Nanobody substitutions against a Micrococcales cytoplasmic protein

The target is a cytoplasmic protein from Micrococcales, possibly just one domain of it: MVSEDPLVTNPDRYSLLFENEFVRVLDYLDAPGDETSPHEHPNSVMITLTAFHRLLQSGDAEREVALPAGIATWLPAQRHAGRNVGETPTHTIFVELKGVAAGAPDAAAIGPQATIT

The starting nanobody (VHH), numbered sequentially along the chain, is: QVQLQESGGGLVQAGGSLRLSCAASERTPDNPIAGWFRQGPGKEREFAAAINWDVGSTYYADSVKGRFTISRDNDKNTVYLQMNSLKPDDTAVYYCAATGTPYRIRIGNPDSYGYWGQGTQVTVSS

All structures and binding effects here are computational predictions, and none comes from an experimental measurement.

1. T58I/Y59F reduces predicted binding compared with the starting design, which serves as the reference until a mutant improves on it. Both positions are in the binder's CDR2. T58 only grazes target M1, whereas Y59 lies against target D5, L7 and V8 and hydrogen bonds to E19 and R24. Phenylalanine keeps the ring but lacks the hydroxyl, so lost hydrogen bonding is a plausible cost. However, the mutant has no reliable modelled pose, and this pair alone cannot tell us which substitution is responsible. Neither is kept.

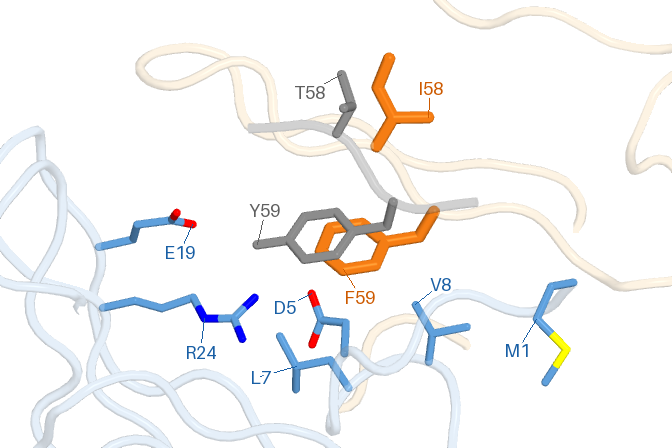
T58I/Y59F near target M1, D5, L7, V8, E19 and R24, with old side chains in gray, new ones in orange and target residues in blue. In every panel, a dashed line is a polar contact in that particular model; a bond that most other predictions lack is treated as absent in the text.

2. V55Y/G108Y is expected to hurt binding badly. In the reference, V55 in CDR2 rests against target E19 and N20, and G108 in CDR3 just brushes target L7 and P11. Two large aromatic side chains now replace small residues close to the target surface. Crowding at either site could explain the result, but with no dependable pose to inspect, that remains a guess. The reference stays as it is.

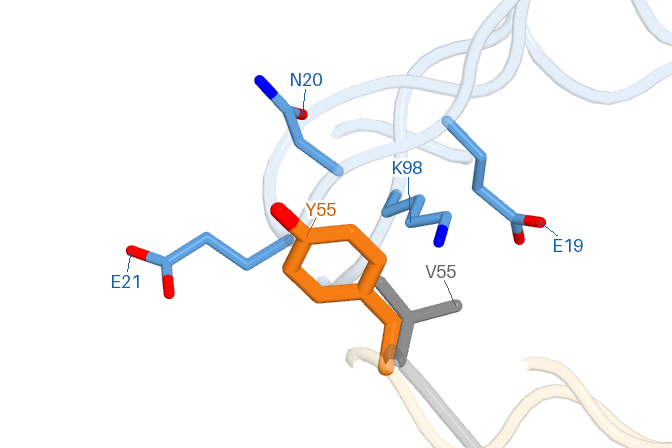
The V55Y substitution, shown with target E19, N20, E21 and K98.

3. With T58L, predicted binding is essentially unchanged. Leucine makes the same marginal contact with target M1 that threonine does, which suggests that this CDR2 position has little to gain from a larger hydrophobic side chain. A hydrogen bond also appears between binder N52 and target E19, without any clear benefit. The tolerance at 58 makes Y59F the likelier culprit in mutant 1, although leucine is not isoleucine. T58L is not carried forward.

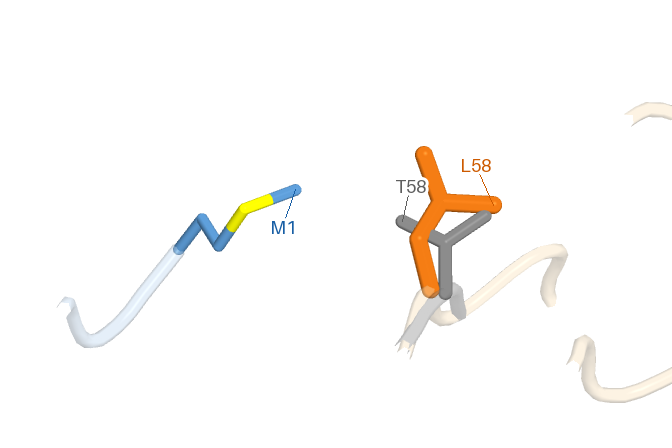
T58L alongside target M1.

4. V55T lowers predicted binding. Threonine has almost the same shape as valine, with a hydroxyl in place of a methyl, and might seem a natural partner for the polar target residues E19 and N20. Yet the mutant cannot be placed on the target with confidence. One reading is that valine covers the nonpolar portions of those residues, and that a hydroxyl there gives up water without finding a good partner. V55 stays.

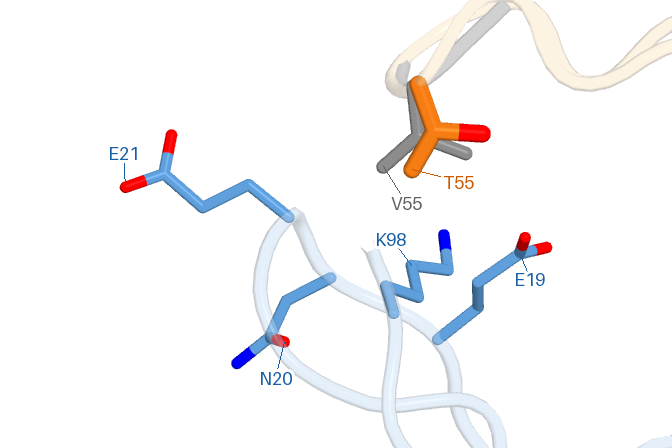
V55T with target E19, N20, E21 and K98 around it.

5. For I107Y, predicted binding is sharply reduced. I107 in CDR3 normally meets L7, on a helical turn near the target's N terminus, in a simple contact between aliphatic side chains. Tyrosine is longer, flatter and polar at its tip, and it may not fit the space that isoleucine fills. The mutant's pose is too uncertain to confirm a clash, and the substitution is dropped.

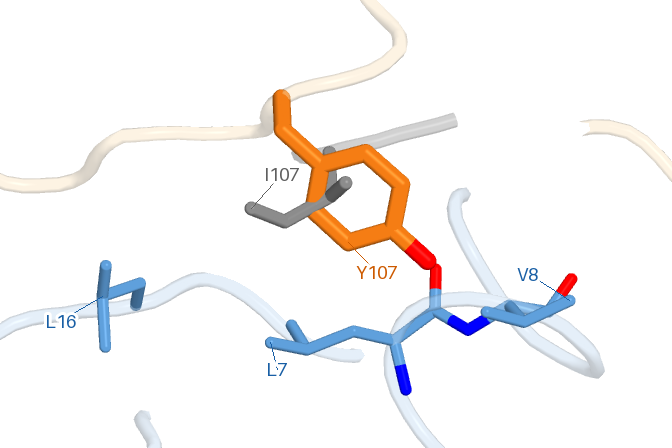
I107Y beside target L7, V8 and L16.

6. P102V is expected to help. The CDR3 proline only skims target L16 and L17, and valine has no consistent target contact at all, so the gain appears to be indirect. Further along the loop, binder R104 picks up packing against target S15 and D27, and binder I105 against L16, although R104 loses its backbone hydrogen bond with L16. Proline restricts backbone geometry, and removing it may let the loop settle differently along this target strand. The P102V mutant becomes the reference.

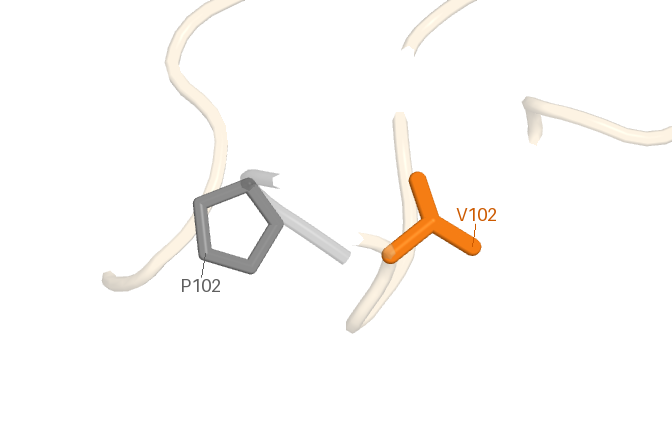
P102V, with the old binder laid onto the new pose and no target residue near enough to be drawn.

7. Y59E causes a large drop in predicted binding. In the current reference, Y59 contacts target L7 and V8 and hydrogen bonds to R24. Glutamate could in principle pair with that arginine, but it removes the ring that covers the hydrophobic residues and brings a negative charge near target D5 and E19. Either effect could outweigh a salt bridge, though no trustworthy pose emerges to separate them. Tyrosine is retained.

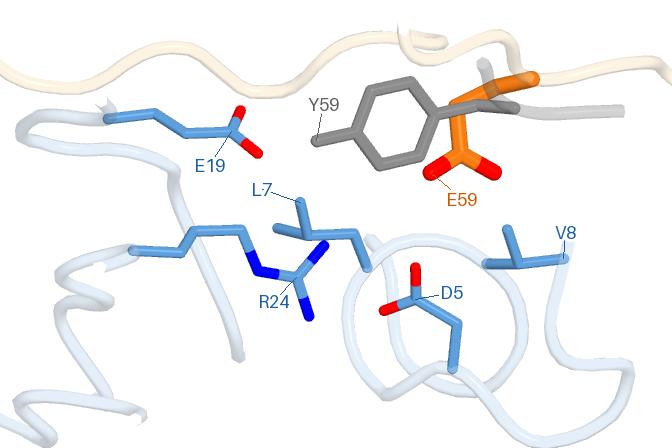
Y59E among target D5, L7, V8, E19 and R24.

8. R106N is expected to hurt. The reference arginine in CDR3 lies along target D12 and S15 and hydrogen bonds to the D12 backbone. Asparagine forms a hydrogen bond to S15 instead, but loses the packing and the link to D12. The shorter side chain probably covers too little of this surface for its polar contact to compensate, so the substitution is left behind.

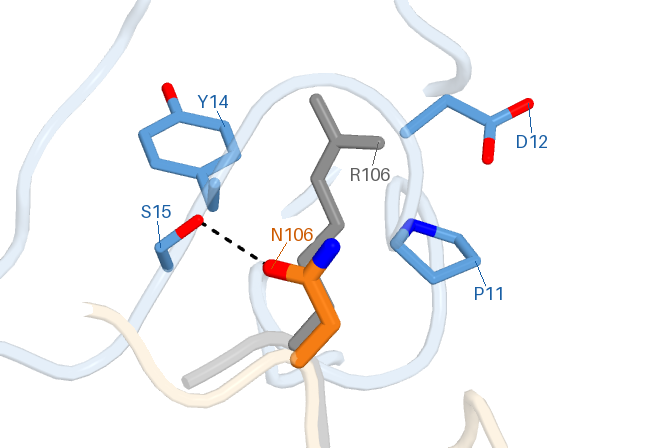
R106N next to target P11, D12, Y14 and S15.

9. Predicted binding is reduced by Y59F on its own. Here the pose can be interpreted: phenylalanine still sits against target L7 and V8 and also contacts D5, but the hydrogen bond to R24 is gone. Since the side chains differ only by a hydroxyl, this is good evidence that the group matters in the model. Together with the larger loss for Y59E, it suggests that the site needs both an aromatic ring and a polar tip. The reference keeps Y59.

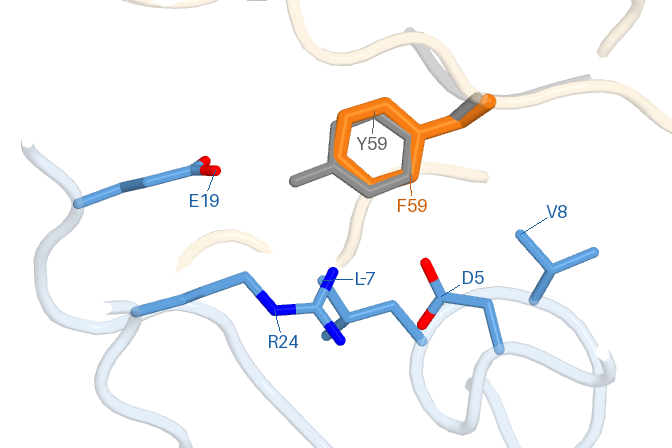
Y59F together with target D5, L7, V8, E19 and R24.

10. I105S is expected to hurt a great deal. I105 in CDR3 engages target L16 through both a backbone-to-backbone hydrogen bond and side-chain packing. Serine has the same backbone groups, yet the mutant has no well-defined pose. The isoleucine side chain presumably supplies hydrophobic contact and helps hold the extended conformation that pairing with a strand requires. I105 is kept.

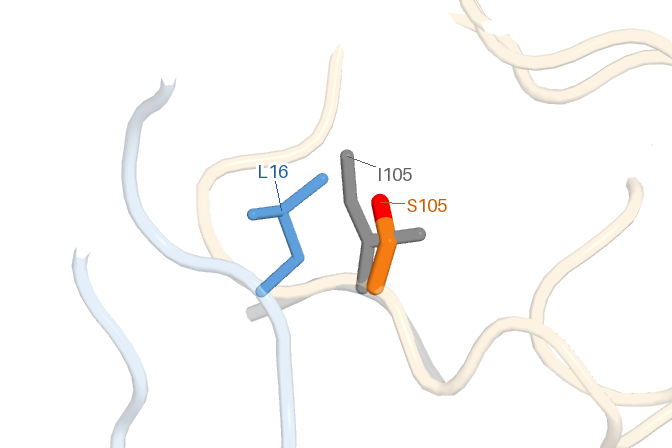
I105S opposite target L16.

11. With R106Y, predicted binding is improved. Tyrosine gives up arginine's contacts with target D12, including the backbone hydrogen bond, and lies against Y14 and S15 instead. Nearby, binder R104 loses contact with target L17. Set beside R106N, this suggests that covering the strand surface matters more here than positive charge or hydrogen bonding, and a broad ring may do so with less flexibility to lose than arginine. The new reference carries P102V/R106Y.

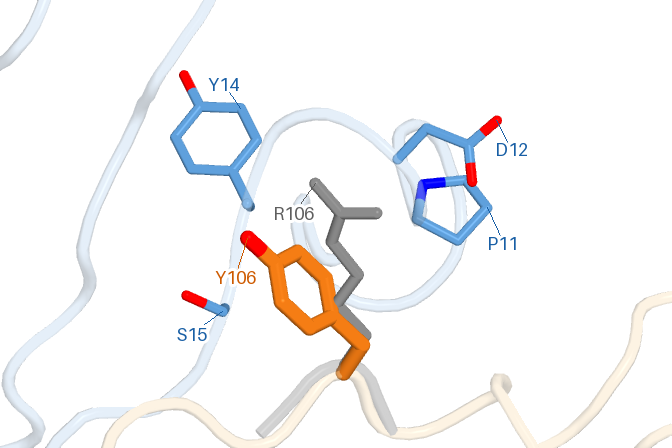
R106Y shown with target P11, D12, Y14 and S15.

12. V55G strongly reduces predicted binding. Without a side chain, the position loses its contacts with target E19 and N20 and is left with only a glancing approach to K98. Binder N52 gains a hydrogen bond to E19, but that evidently does not make up the difference. Lost packing is the simplest explanation, perhaps compounded by a more flexible CDR2. Valine remains in place.

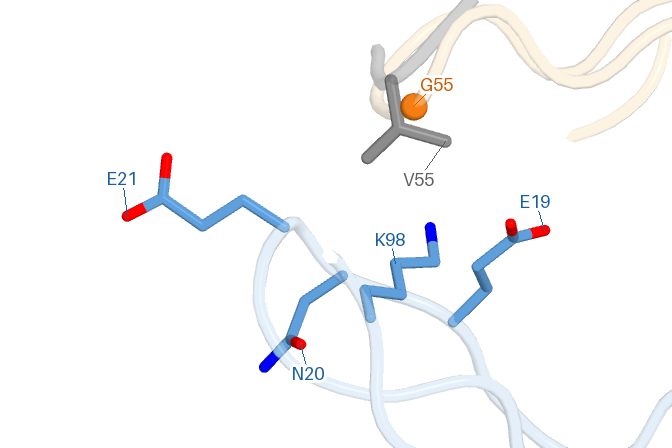
V55G in the vicinity of target E19, N20, E21 and K98.

13. N52H/G108V improves predicted binding. In CDR2, N52 makes only a faint contact with target E19, while histidine rests properly against it. In CDR3, G108 has no persistent contact, while valine reaches target P11, a reasonable nonpolar partner. Binder R104 also regains its contact with target L17. Both substitutions seem to fill unused space, but neither is tested alone, so the credit cannot be divided. Both join the reference, now N52H/P102V/R106Y/G108V.

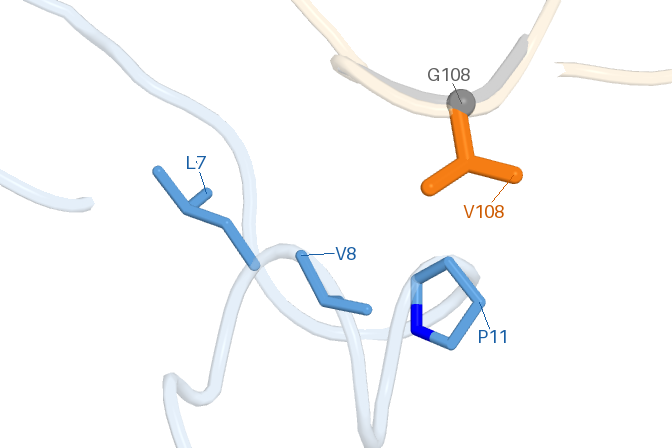
The G108V substitution near target L7, V8 and P11.

14. Predicted binding falls steeply with I107T. Threonine keeps the beta branching of isoleucine, but it is shorter and puts a hydroxyl where the reference offers a hydrophobic contact to target L7. As with I107Y, the pose becomes unreliable. Large losses with both a bigger and a smaller side chain, each more polar, suggest a close-fitting aliphatic site. The reference is unchanged.

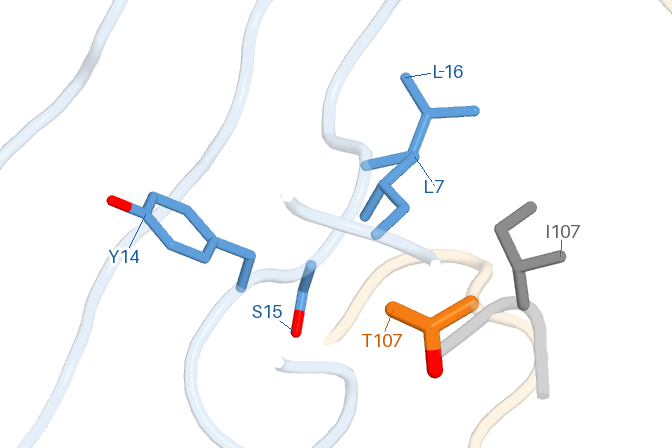
I107T with target L7, Y14, S15 and L16.

15. V55N is expected to hurt considerably. Asparagine still touches target E19, but it loses the contact with N20 and makes no hydrogen bond in return. A hydrogen bond from framework residue K65 to the backbone of target S3 appears elsewhere without rescuing the mutant. The contact changes look modest for so large a loss, though the direction agrees with V55T and V55G in favoring a compact nonpolar side chain. V55N is discarded.

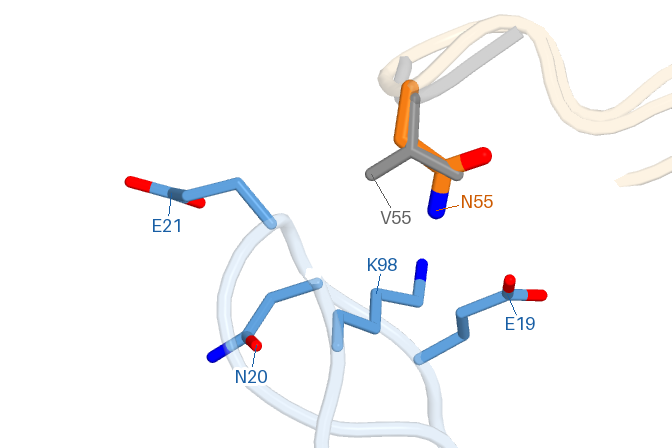
V55N facing target E19, N20, E21 and K98.

The best design overall is mutant 13, which carries N52H/P102V/R106Y/G108V. Its predicted binding is greatly improved over the start, and its interface is modelled with confidence. Its sequence is: QVQLQESGGGLVQAGGSLRLSCAASERTPDNPIAGWFRQGPGKEREFAAAIHWDVGSTYYADSVKGRFTISRDNDKNTVYLQMNSLKPDDTAVYYCAATGTVYRIYIVNPDSYGYWGQGTQVTVSS

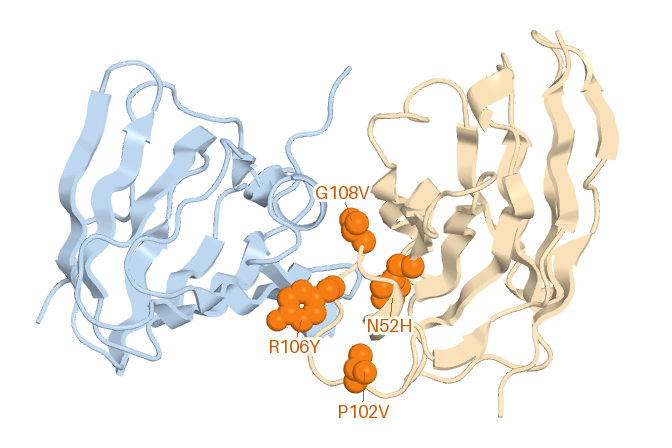
The whole final complex, with the target in pale blue, the binder in pale orange and side chains that differ from the start as orange spheres.

For this target, the predictions favor a CDR3 that lies along the strand from Y14 to L17 and presents substantial, mostly hydrophobic side chains. Binder I105 pairs with and covers target L16, an aromatic residue at 106 covers Y14 and S15, and I107 fits against L7. Valine is preferred to proline at 102, apparently through its effect on the loop, and V108 against target P11 is favorable at least in combination with H52.

In CDR2, the predictions favor tyrosine at 59, with its ring against target L7 and V8 and its hydroxyl available to R24 and E19. They also favor valine at 55 against target E19 and N20, while position 58 accepts either threonine or leucine. Binder R104 forms a salt bridge with target D27, S57 hydrogen bonds to E19, I33 contacts L16 and K65 contacts S3, but these binder positions are never varied, so their importance is untested.

The changes predicted to be worth avoiding are small polar residues at 105, 106 or 107, tyrosine at 107, loss of the ring or hydroxyl at 59, glycine or a polar residue at 55, and tyrosines at 55 and 108 together. Although much of this target surface is polar, the models generally favor side chains that fit and cover it over replacements that merely offer a hydrogen bond.